# Editing a nanobody against a cyclophilin TM1367-like protein

The binder covered a surface of strands and loops where nonpolar and aromatic side chains sat among polar and acidic ones. This surface belonged to a cyclophilin TM1367-like domain-containing protein from a Thermoproteota archaeon, and the binder was a 122-residue nanobody. All structures were computed, so every effect on binding is a prediction, not a measurement.

Target sequence, possibly one domain of the protein: MLEGVGEYTIKMRTKSGTIKILLTRHLSPITVERLHKSVPLSGLTIKTKDLLYISVNLEGRLERPLRRLKKGQLAFSPANKSIIIALEDLDIDFPVTPLGEVIEGMEVLTSLGTGEKVVLFN

Starting nanobody: QVQLVESGGGLVQAGGSLRLSCAASGSSFSFYFVGWYRQAPGKQRELVAVIASDGSTNYADSVEGRSTISSDNAKNTVYLQLSSLKPEDTAVYYCNALLIDVDRPTRLLQYWGQGTQVTVSS

Modelled complex:
Amino acid sequence: MLEGVGEYTIKMRTKSGTIKILLTRHLSPITVERLHKSVPLSGLTIKTKDLLYISVNLEGRLERPLRRLKKGQLAFSPANKSIIIALEDLDIDFPVTPLGEVIEGMEVLTSLGTGEKVVLFN
Amino acid sequence: QVQLVESGGGLVQAGGSLRLSCAASGSSFSFYFVGWYRQAPGKQRELVAVIASDGSTNYADSVEGRSTISSDNAKNTVYLQLSSLKPEDTAVYYCNALLIDVDRPTRLLQYWGQGTQVTVSS
């Protein structure tokens, strides 16, 4: 991890395996910094065809809002306090804060369902 | 259009119980999840409990063991049962529902109720 370069690596533990995530602080410095400082952070999954939502207790902000996500990209929705992971490239009609991207373990995400507890950690 | 109406708030003695209701009108019970949030004066809105469409639940640490979220699909209603209430539970409680548009599955809709006041006296 290159501390002070604007990126962090964190992990997500699931019942199906561990996912590695690169957080990109320079796009959304407040929300990314708060997330990094909040780990270990538990969440509840909601799985759709194209998105994985993780309901979390995180005080994020709408920063550099996006309305399009690429497969593997992470974002945060402040309105419903959820981390969102795109499972496909897609447009969305609500604004989200970019957080980063999955760098290992995309296949683990495809095996997850709704109602699973996950933990984000260092 | 969907409208969410919270009810069940009020004044209660510490140690007491309340059941909050979130009733949906103008739609079928097809939400991805319903969450209860609360906001105390001078504080940020925080998650209390969520229930997903498959019945899975997650609770904030502050209410785990003292709360139960449930749904009644026949009535399009989600309940939050709070017990062993403390003065620090005093807040406006809001429900939030997340819906995926069947015709546009990459489109996310969310709805908020107007809130119901819970006041816990010692």

Numbering runs sequentially along each chain, without an antibody scheme. Edits were always to the binder, and each design was compared with its parent, the best design up to that point.

## I100N/Q110L

In CDR3, I100 had no stable contact with the target, and Q110 only grazed target A79 and N80. Predicted binding was greatly improved. N100 remained unengaged, while L110 lay against target F94 and hydrogen-bonded through its backbone to target D93. Binder Y37 gained contact with target N80, and binder R107 lost its salt bridge to target D93. A leucine beside an aromatic ring plausibly helped, though neither edit was isolated. This design became the parent.

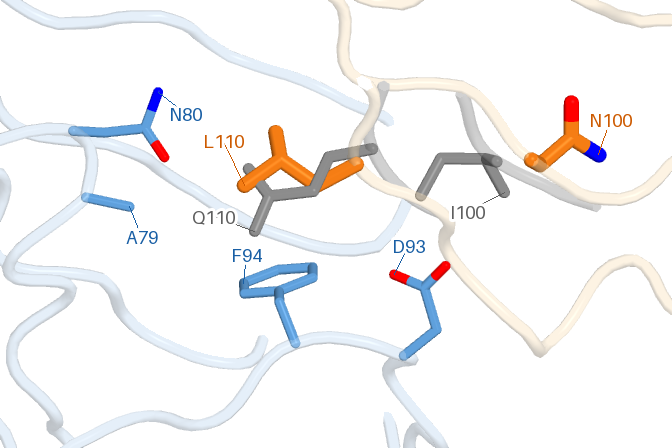
Q110L and I100N near target A79, N80, D93 and F94, with the old binder laid onto the new pose, old side chains gray, new ones orange and target residues blue. Each close-up shows one of several predicted models, with close polar atoms joined by dashes; the text follows the consensus of the predictions, so the two can differ.

## N58W/T106I

N58 in CDR2 rested against target L44, and T106 in CDR3 shared a backbone hydrogen bond with target D91. Computed binding went up. W58 reached both target L44 and G115, while I106 kept the backbone bond and added contact with target L90. Binder Y32, S56 and L98 gained contacts with target D50, T114 and L51, respectively, although the new Y37 contacts and L110 hydrogen bond disappeared. Both edits placed nonpolar surface beside a target leucine, a likely source of the gain, and both were carried forward.

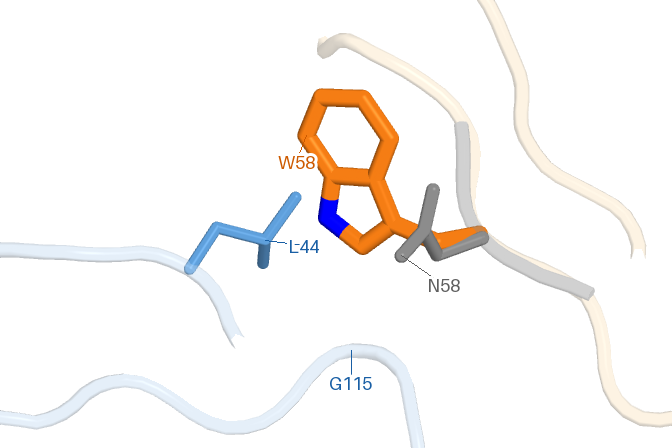
N58W beside target L44 and G115, with the old binder laid onto the new pose.

## W58L/N96D

W58 covered target L44 and G115, and N96 in CDR3 hydrogen-bonded to target N80. Predicted affinity fell sharply, and the parent stayed. L58 kept those neighbors and added target I46, and D96 retained the hydrogen bond. However, binder S56, L98 and R107 lost their links to target T114, L51 and D93, respectively. Leucine may have been a poor substitute for the broad indole ring, or the new charge may have been costly to bury.

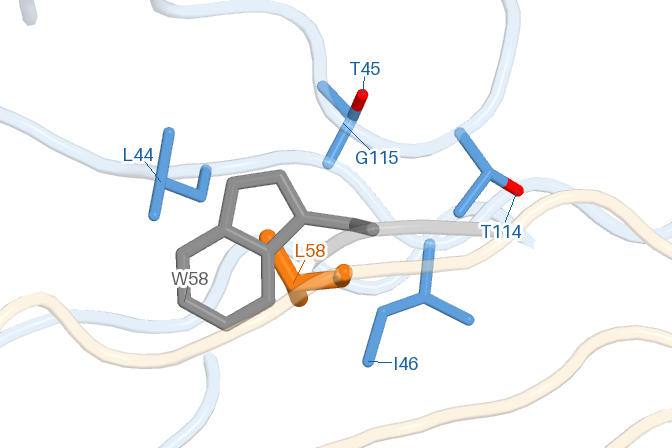
W58L near target L44, I46, T114 and G115.

## N100I/R107G

N100 had no lasting target contact, while R107 formed a salt bridge with target D93 in this parent. The pair was predicted to be advantageous. The restored I100 still made no stable contact, G107 merely brushed target D91, I92 and D93, and binder I106 lost its backbone bond to target D91. These contacts did not explain the gain, though glycine may have let the loop settle more comfortably. This design became the parent.

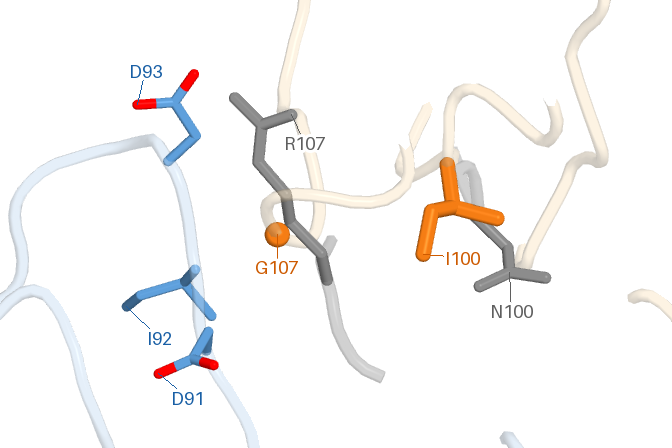
R107G and N100I, shown with target D91, I92 and D93.

## Y32P/L98I

Y32 in CDR1 touched target T48 and D50 and hydrogen-bonded to the latter. L98 in CDR3 nestled against target L51, Y53 and F94. Computed binding dropped steeply, and the parent was kept. No reliable complex emerged, so new contacts could not be read. Proline removed the ring and hydroxyl, while isoleucine moved a branch closer to the backbone. Either could have spoiled the fit.

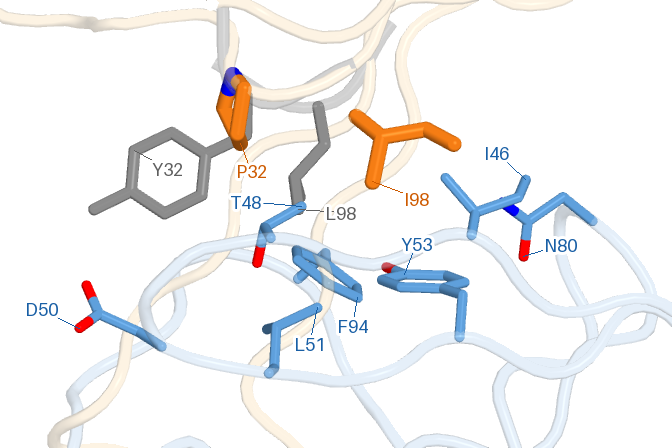
L98I and Y32P near target T48, D50, L51, Y53 and F94, with the variant laid onto the earlier pose.

## Y32P/F33L

These neighboring CDR1 aromatics met the target together, Y32 at target T48 and D50 and F33 at target I46 and Y53. Replacing both was expected to reduce affinity greatly, so neither edit was retained. The binder's placement became uncertain, perhaps because CDR1 had lost so much flat contact surface.

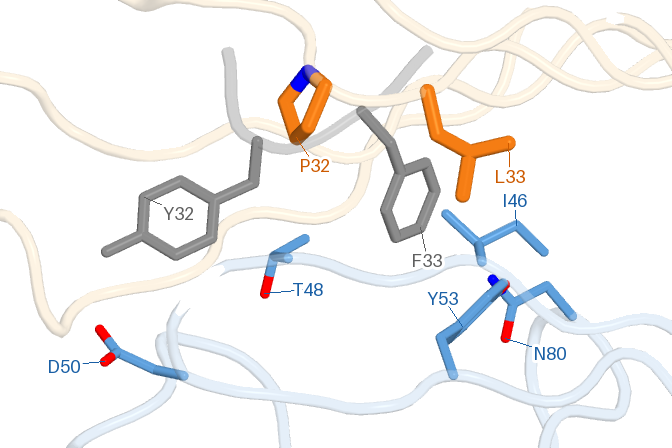
F33L and Y32P near target I46, T48, D50 and Y53.

## F33L/L98I

F33 and L98 both leaned on target Y53, with F33 also meeting target I46 and L98 meeting target L51 and F94. Predicted binding was much reduced, leaving the parent in place. L33 kept its neighbors and added target T48, but I98 held only target Y53. Binder Y32 and W58 gained contacts, while binder S56 and W112 lost some. The retreat from target L51 and F94 suggested that shape mattered at binder position 98, although F33L could have contributed.

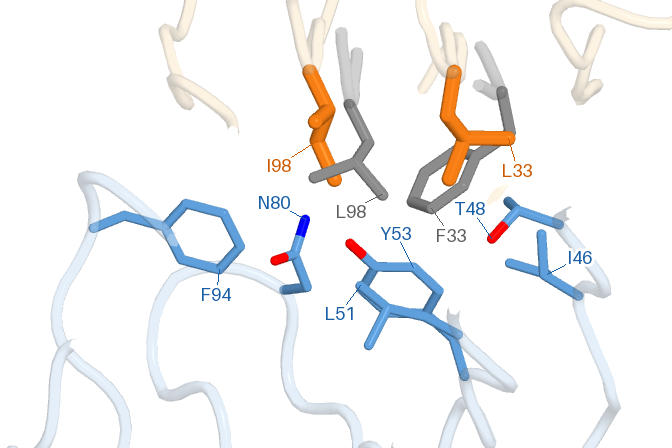
F33L and L98I near target I46, T48, L51, Y53 and F94.

## Y32P/V102T

Y32 engaged target T48 and D50, whereas V102 in CDR3 had no consistent target contact. The combination was predicted to be severely damaging and was dropped. It gave no trustworthy binding geometry. Y32P was the likelier cause, since it removed an interface side chain and constrained the backbone, but it was not tested alone.

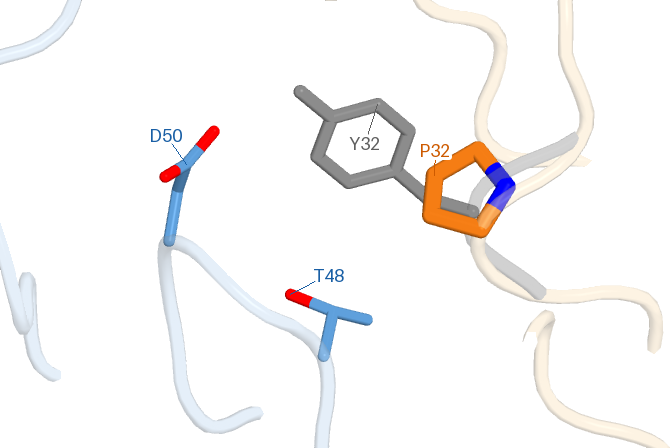
Y32P near target T48 and D50, with the variant laid onto the earlier pose.

## G107P/L110A

G107 skimmed the target loop from D91 to D93, and L110 rested on target N80 and F94. Predicted affinity fell a long way, and the parent stood. The binder shifted, with P107 touching target L90 and forming a backbone bond to target D93, while A110 lost stable contact. Binder L109 reached target N80, but binder Y32, S56 and N96 each lost an interaction. Alanine was probably too short to replace leucine, and proline may have redirected the loop.

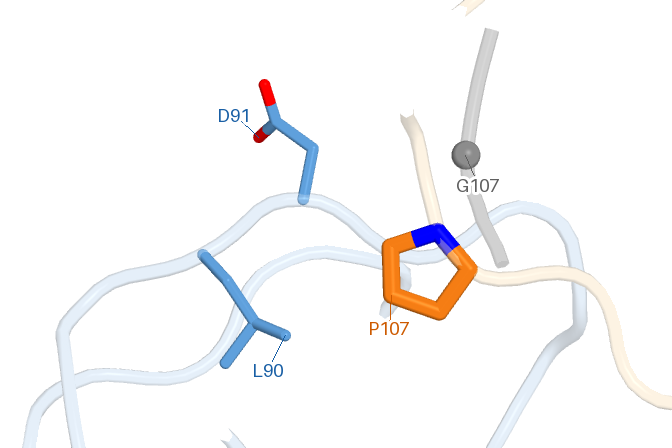
G107P near target L90 and D91, with the old binder laid onto the new pose.

## L98I/L99Q

L98 sat against target L51, Y53 and F94, while the adjacent L99 had no persistent target contact. Computed binding went far down, and the edits were discarded. The model could not place the binder with confidence. Altered branching at position 98 was again a suspect, though L99 might have supported CDR3 internally.

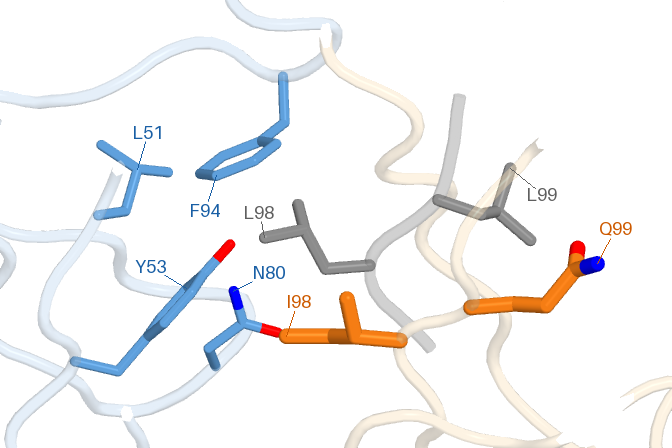
L98I and L99Q, shown with target L51, Y53, N80 and F94.

## F31P/L98I

F31 in CDR1 made no stable target contact, unlike L98 in its nonpolar cluster. This pair was expected to reduce affinity substantially, and the parent remained. No dependable pose resulted. Besides any cost of L98I, proline could have distorted the backbone leading into binder Y32 and F33.

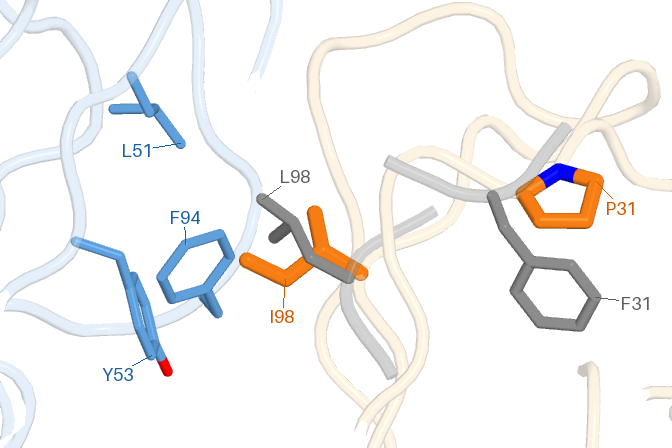
L98I and F31P, shown with target L51, Y53 and F94.

## W58N/L98I

W58 lay over target L44 and G115, and L98 met target L51, Y53 and F94. Predicted binding was heavily reduced, so the parent was retained. The docking was too uncertain to interpret. Restoring the starting asparagine removed a large ring, which may have compounded a poorer fit at position 98.

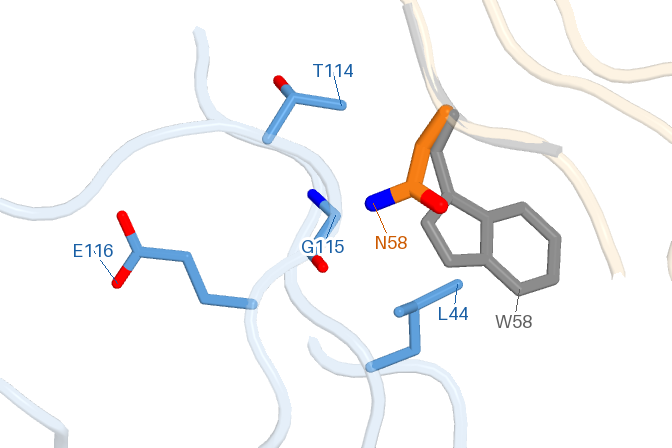
W58N near target L44, T114, G115 and E116, with the variant laid onto the earlier pose.

## A52R/L108F

A52 in CDR2 lightly touched target K47 and T114. L108 in CDR3 fitted against target L51, L90 and I92, with backbone hydrogen bonds to target D91 and D93. The edits were predicted to be highly damaging and were not kept. No convincing complex formed in the model. Arginine brought bulk and positive charge near a target lysine, and phenylalanine may have crowded the leucine's site.

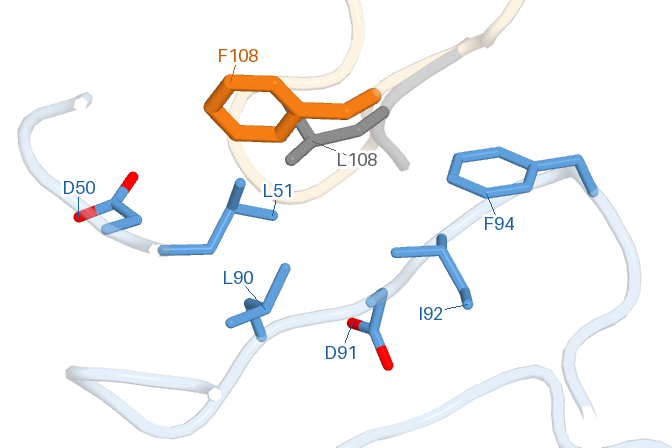
L108F near target L51, L90, D91, I92 and F94, with the variant laid onto the earlier pose.

## W58N/L110R

W58 contacted target L44 and G115, while L110 contacted target N80 and F94. Predicted affinity fell steeply, and the parent was unchanged. The pose was unresolved, but both edits put polar groups where nonpolar ones had covered the target, a plausible shared cost.

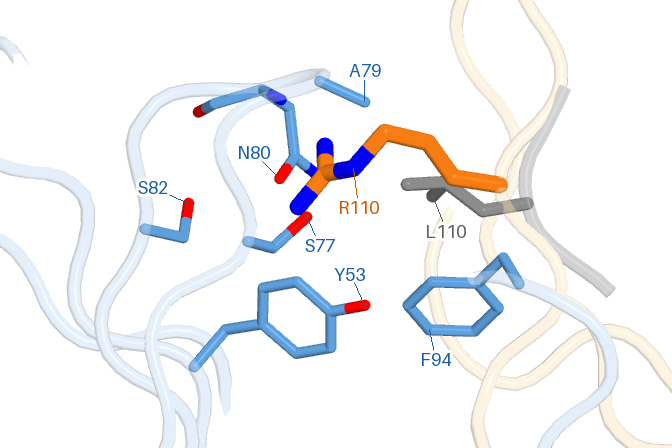
L110R near target Y53, A79, N80 and F94, with the variant laid onto the earlier pose.

## Y32F/L98A

Y32 hydrogen-bonded to target D50 and touched target T48, and L98 filled space beside target L51, Y53 and F94. Computed binding went down sharply, so the parent stayed. The binder found no well-defined position. Phenylalanine lacked the hydroxyl, and alanine probably left a cavity, but their effects could not be separated.

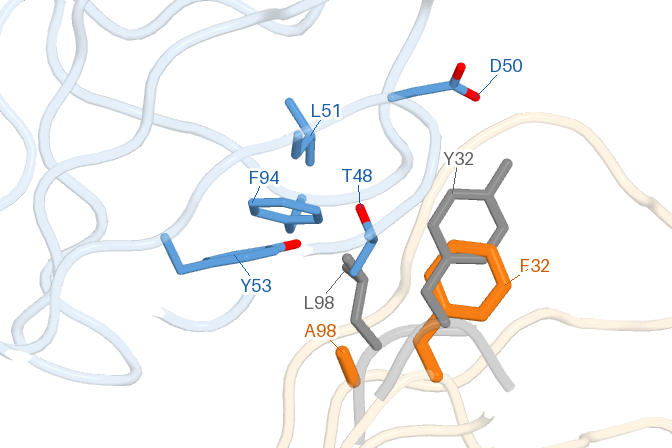
Y32F and L98A near target T48, D50, L51, Y53 and F94.

## V50Y/T57Y

In CDR2, V50 touched target I46, while T57 had no regular target contact. The two tyrosines were expected to reduce affinity greatly and were not adopted. The modeled complex was unreliable. A large ring at binder position 50 may have lacked room against target I46.

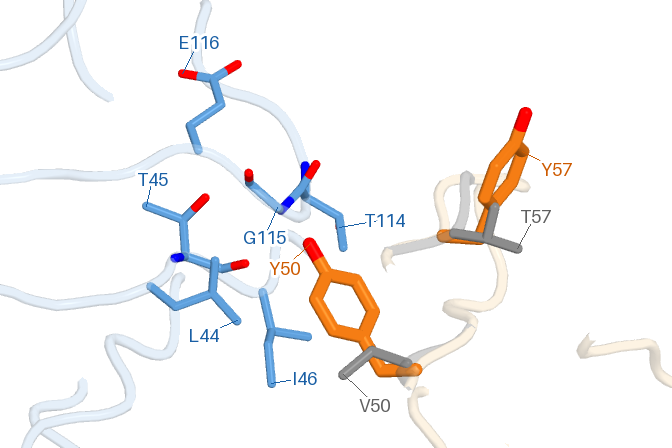
V50Y and T57Y near target L44, I46, T114 and G115, with the variant laid onto the earlier pose.

## The final design

The best design came from the N100I/R107G step and differed from the start by N58W/T106I/R107G/Q110L. Its predicted binding was greatly improved over the start, and its interface was modeled with confidence.

Final nanobody: QVQLVESGGGLVQAGGSLRLSCAASGSSFSFYFVGWYRQAPGKQRELVAVIASDGSTWYADSVEGRSTISSDNAKNTVYLQLSSLKPEDTAVYYCNALLIDVDRPIGLLLYWGQGTQVTVSS

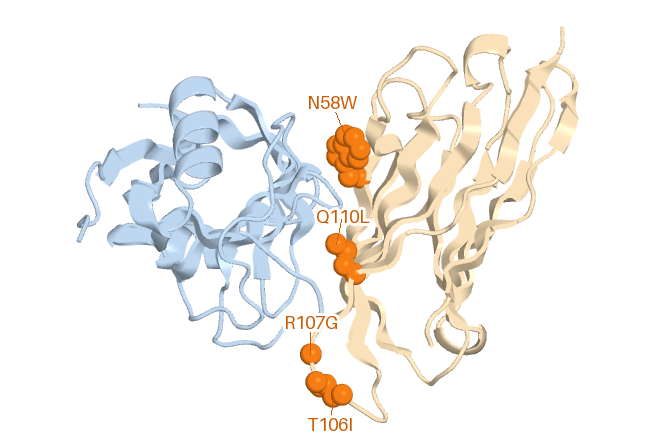
The final complex, with the target pale blue, the binder pale orange and side chains that differ from the start as orange spheres.

## What this target wants from a binder

The predictions favored nonpolar side chains of well-matched shape, though paired edits left each position's contribution an inference. In CDR3, they favored leucine at 98 against target L51, Y53 and F94, at 108 against target L51, L90 and I92, and at 110 against target N80 and F94. Aromatics suited the other loops, with binder Y32 at target T48 and D50, binder F33 at target I46 and Y53, and binder W58 over target L44 and G115. The compact binder V50 also met target I46.

Hydrogen bonds completed the modeled interface. They joined the binder L108 backbone to target D91 and D93, binder Y32 to target D50, binder S56 to target T114, binder N96 to target N80, and binder W112 to the backbone of target A79. A salt bridge from binder position 107 appeared dispensable, as the best design had glycine there.

The predictions disfavored designs with proline at 31, 32 or 107, isoleucine or alanine at 98, smaller residues at 33 or 58, alanine or arginine at 110, aspartate at 96, or added bulk at 50, 52 or 108.